# Reading the interface of a minibinder with a ribosome-associated protein

The target is a ribosome-associated protein from the Terrabacteria group.

Target sequence: MQRVVIQTSYITLGQFLKKIGVAQTGGEVKHLLSDQQVKVDRIVEDRRGRKLYPGANVEIRNTGSWIIVTEEE

Starting minibinder sequence: SPEDEEEIRDLKAYVRSFRDTLNSVYAELSEEKKRKVRDSMQRFKRLADRLMKSSDLEEVERLFLEIYKTYRSILNAAQ

Computed backbone of the complex, before any changes:
């Protein structure tokens, strides 16, 4: 499981997907989410505006999983 | 707003999950480690209670960050 450090209260799922490099454009984000490939806390999430706070777990089918954190451990 | 209420609900759910984890971890600690984390556990409980009573998203988000930092501090000290 990989860590994604944020310096704000949250980032959106769309921002996250671009940050980790699995999507480059809003269209790619939209496609990935509509294809049910992304789970937040083990539940399929299709909203790119979903806010991800520290402690949130994101899984992407056949790609990996990440936890949102405020600082490196 | 309906979006704010949903986000507040989600944040409260995260904090309940943190509380359940801390209670489980605390129950297994030695007496020395229980004493070491007791003040931080009390701080967590005060912050969580305040968050659970709030309906203001900005306040909930601010409290959540403090709660998360306290939560991580307890887990690190429990090692």
């Amino acid at each position: 499981m990989q860590r994604v450090v944020i310096q704000t209260s949250y980032i959106t799922l769309g921002q996250f997907l671009k940050k980790i490099g699995v999507a480059q454009t809003g269209g790619e984000v939209k496609h990935l989410l509509s294809d049910q490939q992304v789970k937040v806390d083990r539940i399929v999430e299709d909203r790119r505006g979903r806010k991800l706070y520290p402690g949130a777990n994101v899984e992407i089918r056949n790609t990996g999983s990440w936890i949102i954190v405020t600082e490196e451990e | 707003s309906p979006e704010d209420e949903e986000e507040i609900r989600d944040l409260k759910a995260y904090v309940r999950s943190f509380r359940d984890t801390l209670n489980s971890v605390y129950a297994e600690l030695s007496e020395e480690k229980k004493r070491k984390v007791r003040d931080s556990m009390q701080r967590f409980k005060r912050l969580a209670d305040r968050l659970m009573k709030s309906s203001d998203l900005e306040e909930v988000e601010r409290l959540f960050l403090e709660i998360y930092k306290t939560y991580r501090s307890i887990l690190n000290a429990a090692q």

All structures here, and the effect of every sequence change, are computed predictions rather than measurements.

## Helix 1 beside target R47 and Y53

The first mutant carries the binder edit E6D, and it ranks about level with the starting design. In the binder's first helix, E6 forms a salt bridge with target R47. Aspartate keeps the negative charge but is one methylene shorter, and D6 has no consistent partner on the target. Since the bridge goes at no evident cost, it probably contributes little. The starting design remains the reference, meaning the best design so far, on which each new mutant is built and against which it is judged.

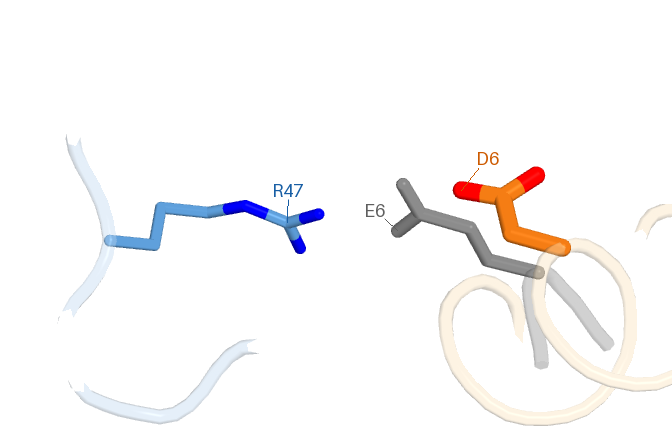
Binder edit E6D beside target R47, with the old side chain in gray, the new one in orange and the target residue in blue. The close-ups each come from a single predicted structure, whose polar contacts are dashed; a bond that most other predictions lack is treated as absent in the text.

L11A is disfavored by the calculation. Binder L11, also in helix 1, rests against the ring of Y53, a loop residue of the target. With alanine, the prediction cannot place the binder reliably, so there are no new contacts to interpret. A lone methyl group plausibly leaves too much of that ring uncovered.

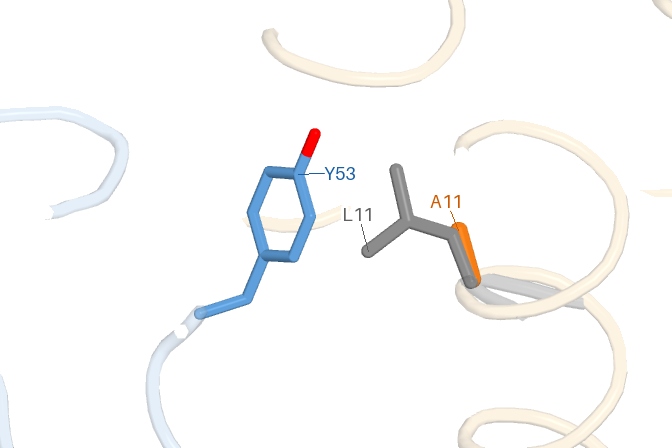
L11A near target Y53, with the mutant superimposed on the reference pose.

The more conservative L11I also ranks lower. Isoleucine matches leucine in size and hydrophobic character, yet the arrangement that held position 11 against target Y53 becomes uncertain. Isoleucine branches closer to the backbone, which suggests that shape matters here as well as greasiness. The reference keeps L11.

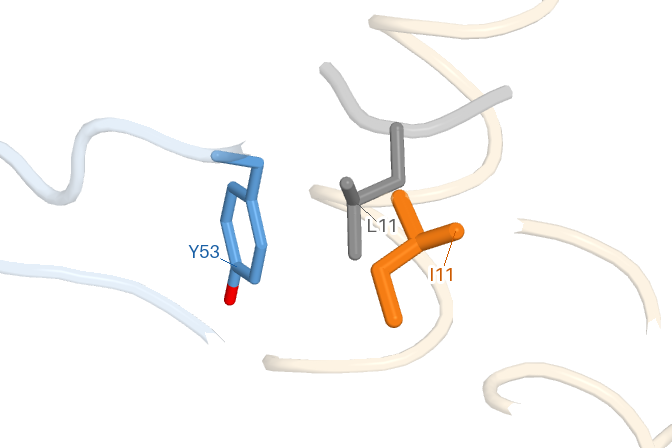
L11I shown with target Y53.

## Helix 3 and the target loop around P54

With F64T, the modelled interaction gets weaker. Binder F64, in helix 3, lies against both Y53 and P54 of the target, and an aromatic ring is a natural partner for the faces of tyrosine and proline. Threonine is small and partly polar, and probably cannot cover the same surface. The mutant has no dependable binding geometry.

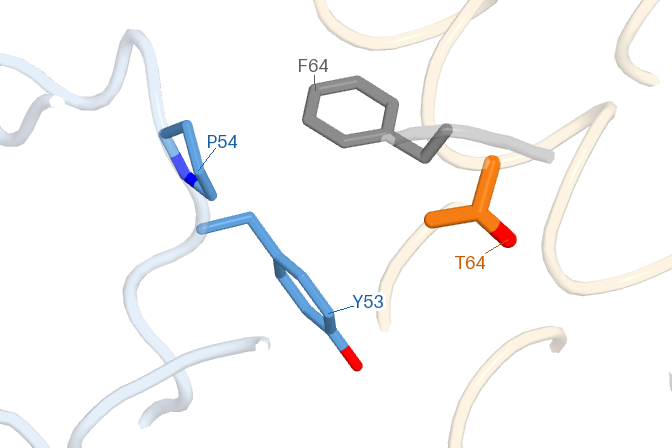
F64T next to target Y53 and P54.

Y68F is expected to reduce affinity. One helical turn beyond F64, binder Y68 packs against target P54 and T70. Phenylalanine keeps the ring and removes only the hydroxyl, yet the binder's position becomes doubtful. No hydrogen bond to the target is seen for that hydroxyl in the reference, so the contacts do not explain the loss.

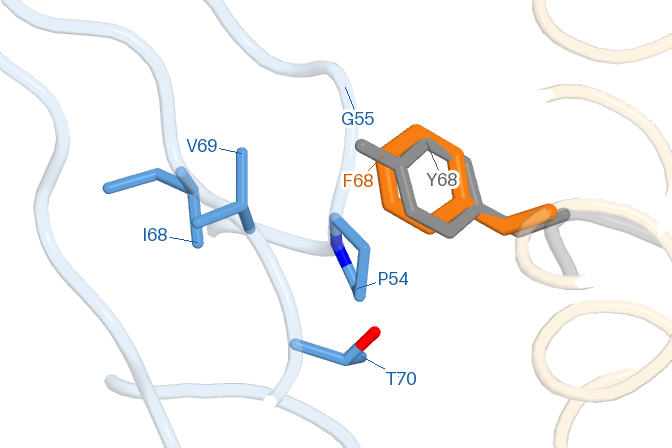
Y68F among target P54, G55, I68, V69 and T70.

The pair L57F and E61V is computed to be unfavorable. Both sit in helix 3, where L57 only grazes target K51 and Y53. Binder E61 does much more, forming a salt bridge with K51 while hydrogen bonding to Y53 and packing against it. Valine can make neither polar interaction, a likely reason why no clear complex emerges, although the added bulk at position 57 could share the blame.

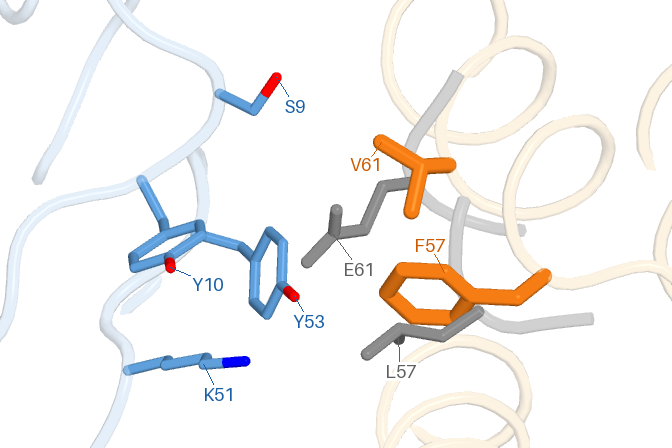
E61V and L57F with target S9, Y10, K51 and Y53.

E61Y, made alone, ranks below the reference. Tyrosine can still form hydrogen bonds, but it offers no negative charge to target K51 and puts a large ring where glutamate fitted against target Y53. The binder is not placed with any certainty. This mutant shows that position 61 is sensitive in its own right, without separating charge from shape.

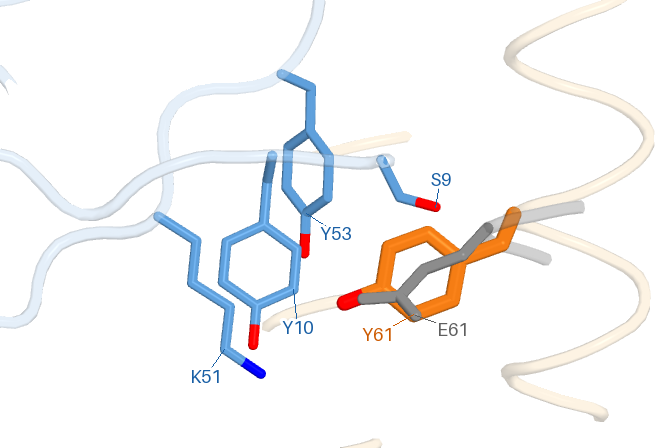
E61Y with target S9, Y10, K51 and Y53.

Combining L11M with E61D weakens the modelled interaction. Both original residues touch target Y53, one from each helix, and both replacements keep the same broad chemistry. Even so, the binding mode is unresolved. Aspartate may fall short of target K51 and Y53, or flexible methionine may fit the ring less well than leucine; the pair cannot tell us which.

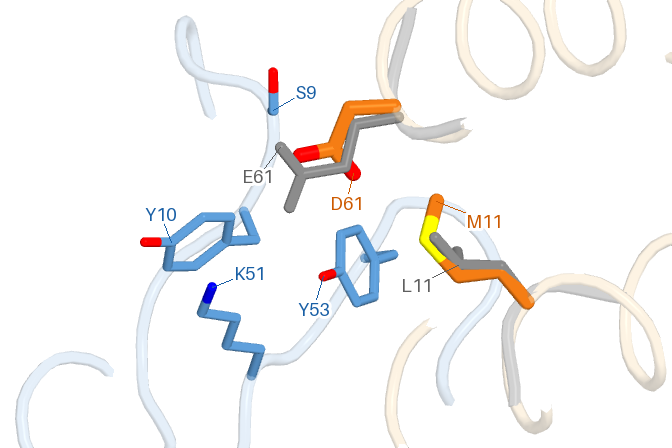
E61D and L11M overlaid on the reference pose, with target S9, Y10, K51 and Y53.

The calculation disfavors L65K. Binder L65 sits in helix 3 against target S9 and P54, which belong to separate loops. Lysine trades a branched hydrocarbon tip for a charged one, and a charge is costly to shield from water unless it finds a partner. That may be why this mutant lacks a well-defined position on the target.

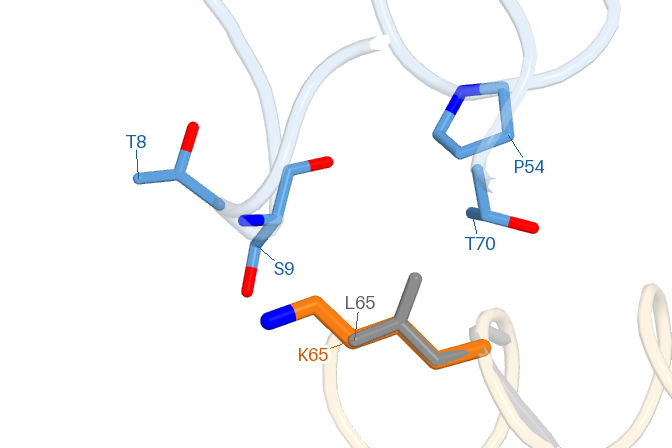
L65K overlaid on the reference pose, near target T8, S9, P54 and T70.

L65M together with R72Y ranks lower too. Methionine keeps position 65 nonpolar but changes the shape offered to target S9 and P54. Farther along helix 3, tyrosine removes the positive charge of R72, which only brushes target E73. With two edits and no trustworthy structure, the loss cannot be assigned to either.

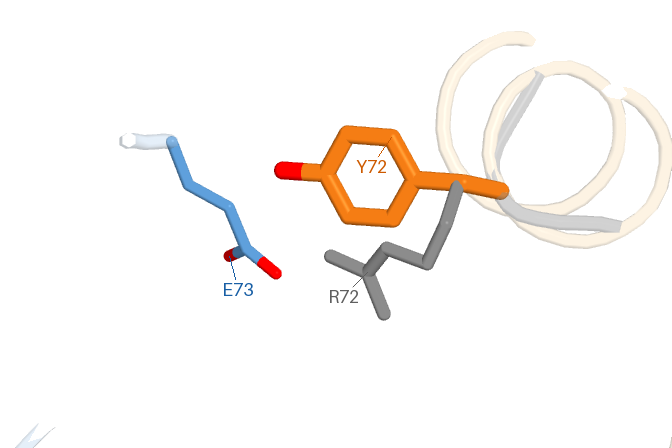
R72Y overlaid on the reference pose, beside target E73.

A mutant bearing E61W and Y68W is expected to bind more weakly. It gives up the salt bridge from binder E61 to target K51 and enlarges the ring that lay on target P54 and T70. The prediction settles on no convincing arrangement. Extra aromatic surface is useful only where it fits, and one or both tryptophans may not.

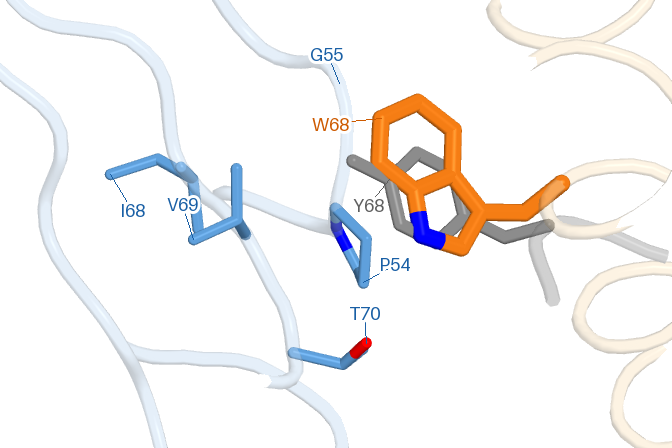
Y68W among target P54, G55, I68, V69 and T70.

## Both helices along the target's R50 to P54 stretch

E7V paired with F64V is computed to be unfavorable, so the starting design is still the reference. Binder E7, in helix 1, leans on target K51, while F64 covers target Y53 and P54. Where the two valines would sit is unclear. Losing the ring at position 64 would fit the result for F64T, but this pair says little about valine at position 7 alone.

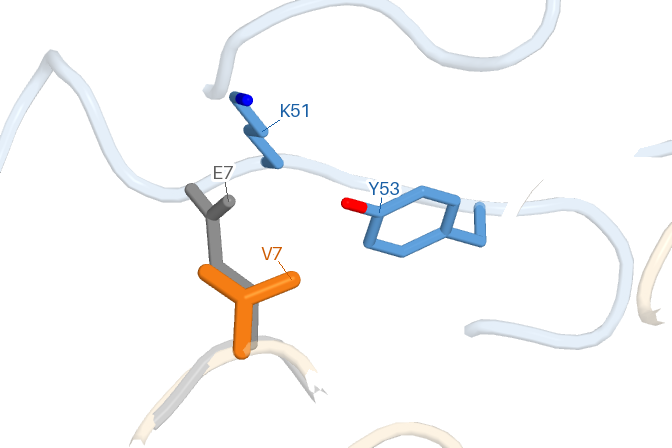
E7V overlaid on the reference pose, with target K51 and Y53.

D10I is favored by the calculation and becomes the new reference. This helix 1 position makes only glancing contact with target R50, both before and after the edit, so the contacts do not account for the gain. One possibility is an effect within the binder, since aspartate is poorly suited to the middle of a helix. I10 is carried forward.

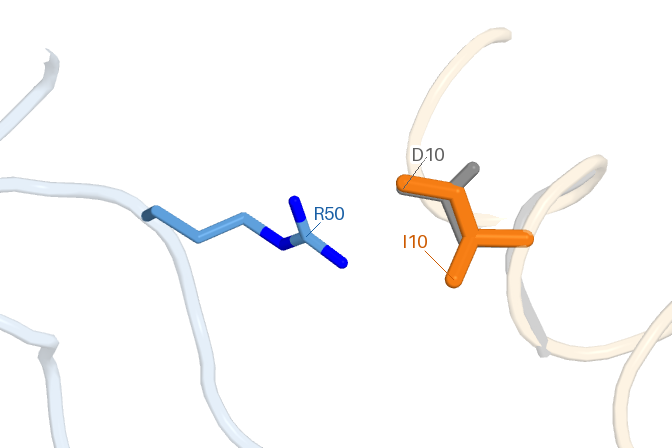
D10I beside target R50.

On this background, E7Y ranks far lower. In the reference, binder E7 packs against target K51 and now also hydrogen bonds to target Y53. Tyrosine removes the charge and adds a long, rigid side chain, and the binder no longer has a reliable placement. Crowding against this target loop is a reasonable inference.

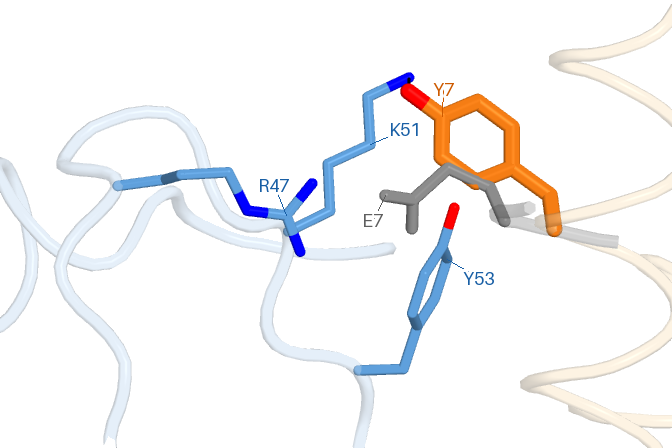
E7Y with target R47, K51 and Y53.

Y68N makes the modelled interaction much weaker. Asparagine is polar and short, with no ring to lay across target P54 and T70, and the complex is poorly defined. Taken with Y68F, this suggests that neither a ring alone nor a small polar group replaces the whole tyrosine. Binder Y68 stays.

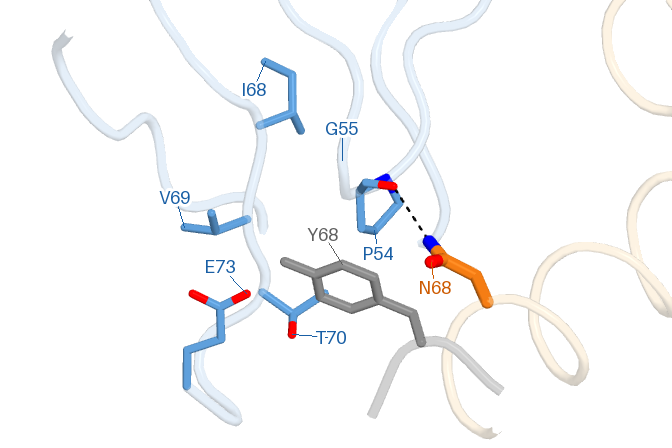
Y68N among target P54, G55, I68, V69, T70 and E73.

E7D is expected to enhance affinity greatly. Where glutamate packed against target K51 and hydrogen bonded to target Y53, the shorter aspartate forms a salt bridge with K51. Next door, binder E6 regains a salt bridge to target R47 that is absent from the D10I design. A shorter side chain may let helix 1 sit more comfortably against the target, though this edit alone cannot distinguish fit from charge pairing. The reference now carries D7 and I10.

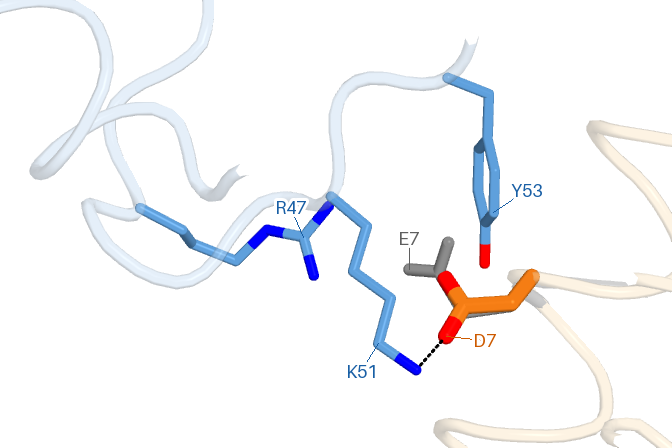
E7D with target R47, K51 and Y53.

L11W is strongly disfavored in the calculation. Binder L11 still rests on target Y53, which binder E61 and F64 approach from helix 3. Tryptophan is probably too large for this shared space, although the mutant's geometry is too uncertain to show a specific clash. The edit is dropped.

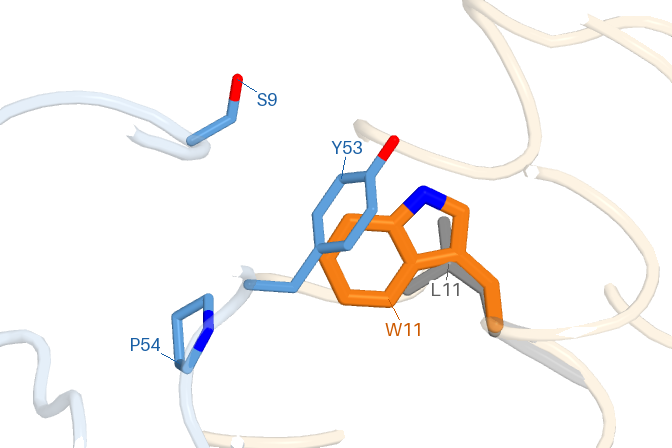
L11W overlaid on the reference pose, near target S9, Y53 and P54.

D7V leaves the ranking essentially unchanged. Valine gives up the salt bridge to target K51 and packs against target Y53 instead. Binder E61 also loses its own bridge to K51 and its contact with target Y10. New nonpolar packing may offset those losses, and a charge at position 7 is evidently not required in the prediction. What aspartate and valine share, unlike glutamate and tyrosine, is a short side chain. The reference keeps D7.

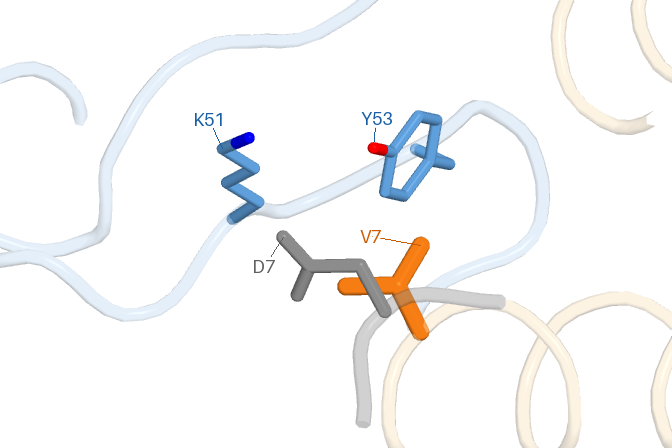
D7V beside target K51 and Y53.

With L11V and F64Y together, the modelled interaction gets stronger, and both edits are kept. Binder V11 still packs against target Y53. Binder Y64 preserves the ring contacts with target Y53 and P54 and adds a hydrogen bond to the backbone of P54. Elsewhere, binder D7 gains packing against target K51, while the salt bridges from binder E6 to target R47 and from binder R72 to target E73 disappear.

The new hydrogen bond is an attractive explanation, but neither edit is tested alone. Valine could be helping, perhaps by leaving room around target Y53, or it could carry a cost that the tyrosine outweighs. The lower rank of L11I, which branches in the same way, is a reason for caution.

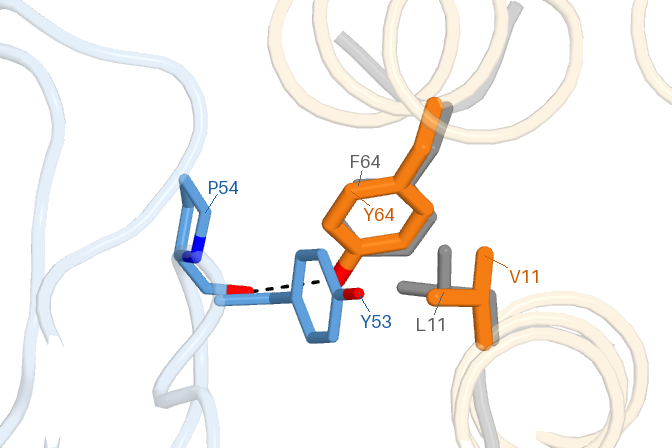
F64Y and L11V with target Y53 and P54.

## The interface as a whole

This last mutant is the best design overall. It carries E7D, D10I, L11V and F64Y, and it ranks far higher than the starting design, with a confidently predicted interface.

Final minibinder sequence: SPEDEEDIRIVKAYVRSFRDTLNSVYAELSEEKKRKVRDSMQRFKRLADRLMKSSDLEEVERLYLEIYKTYRSILNAAQ

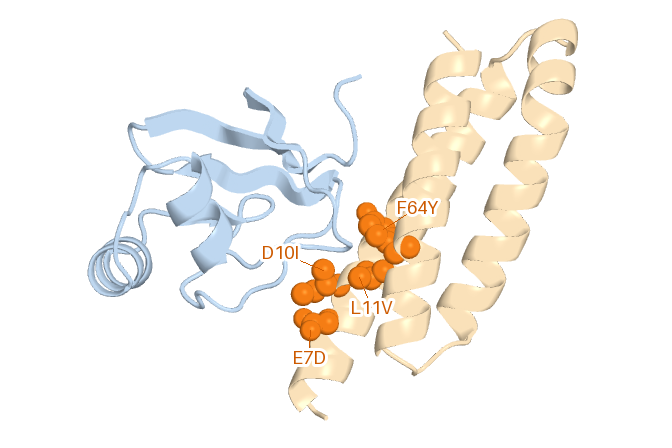
The whole final complex, with the target in pale blue, the binder in pale orange and the side chains that differ from the start as orange spheres.

The predictions favor a binder that gathers helices 1 and 3 around the target loop bearing K51, Y53 and P54. On helix 3, they favor glutamate at position 61, which pairs with target K51, hydrogen bonds to target Y53 and packs against target Y10 and Y53. Position 64 does best with an aromatic ring over target Y53 and P54, where tyrosine can also reach the backbone. Position 68 prefers tyrosine against target P54 and T70. Leucine is the safest choice seen at position 65, although it is not among the final design's main contacts.

On helix 1, the calculation favors a short side chain at position 7, either aspartate facing target K51 or valine facing target Y53, and isoleucine over aspartate at position 10. Position 11 suits a modest aliphatic group on target Y53: leucine, or valine when accompanied by Y64. Binder Y14 hydrogen bonds to target D41 and packs against target D41, Y53 and A56, but no mutant tests its importance.

The outlying salt bridges from binder positions 6 and 72 appear dispensable, and R72 even ends up near the like-charged target R3. The predictions argue against bulky aromatics at binder positions 7, 11 and 61, alanine or isoleucine at 11, lysine at 65, removing the ring at 64 or 68, and removing even the hydroxyl of Y68.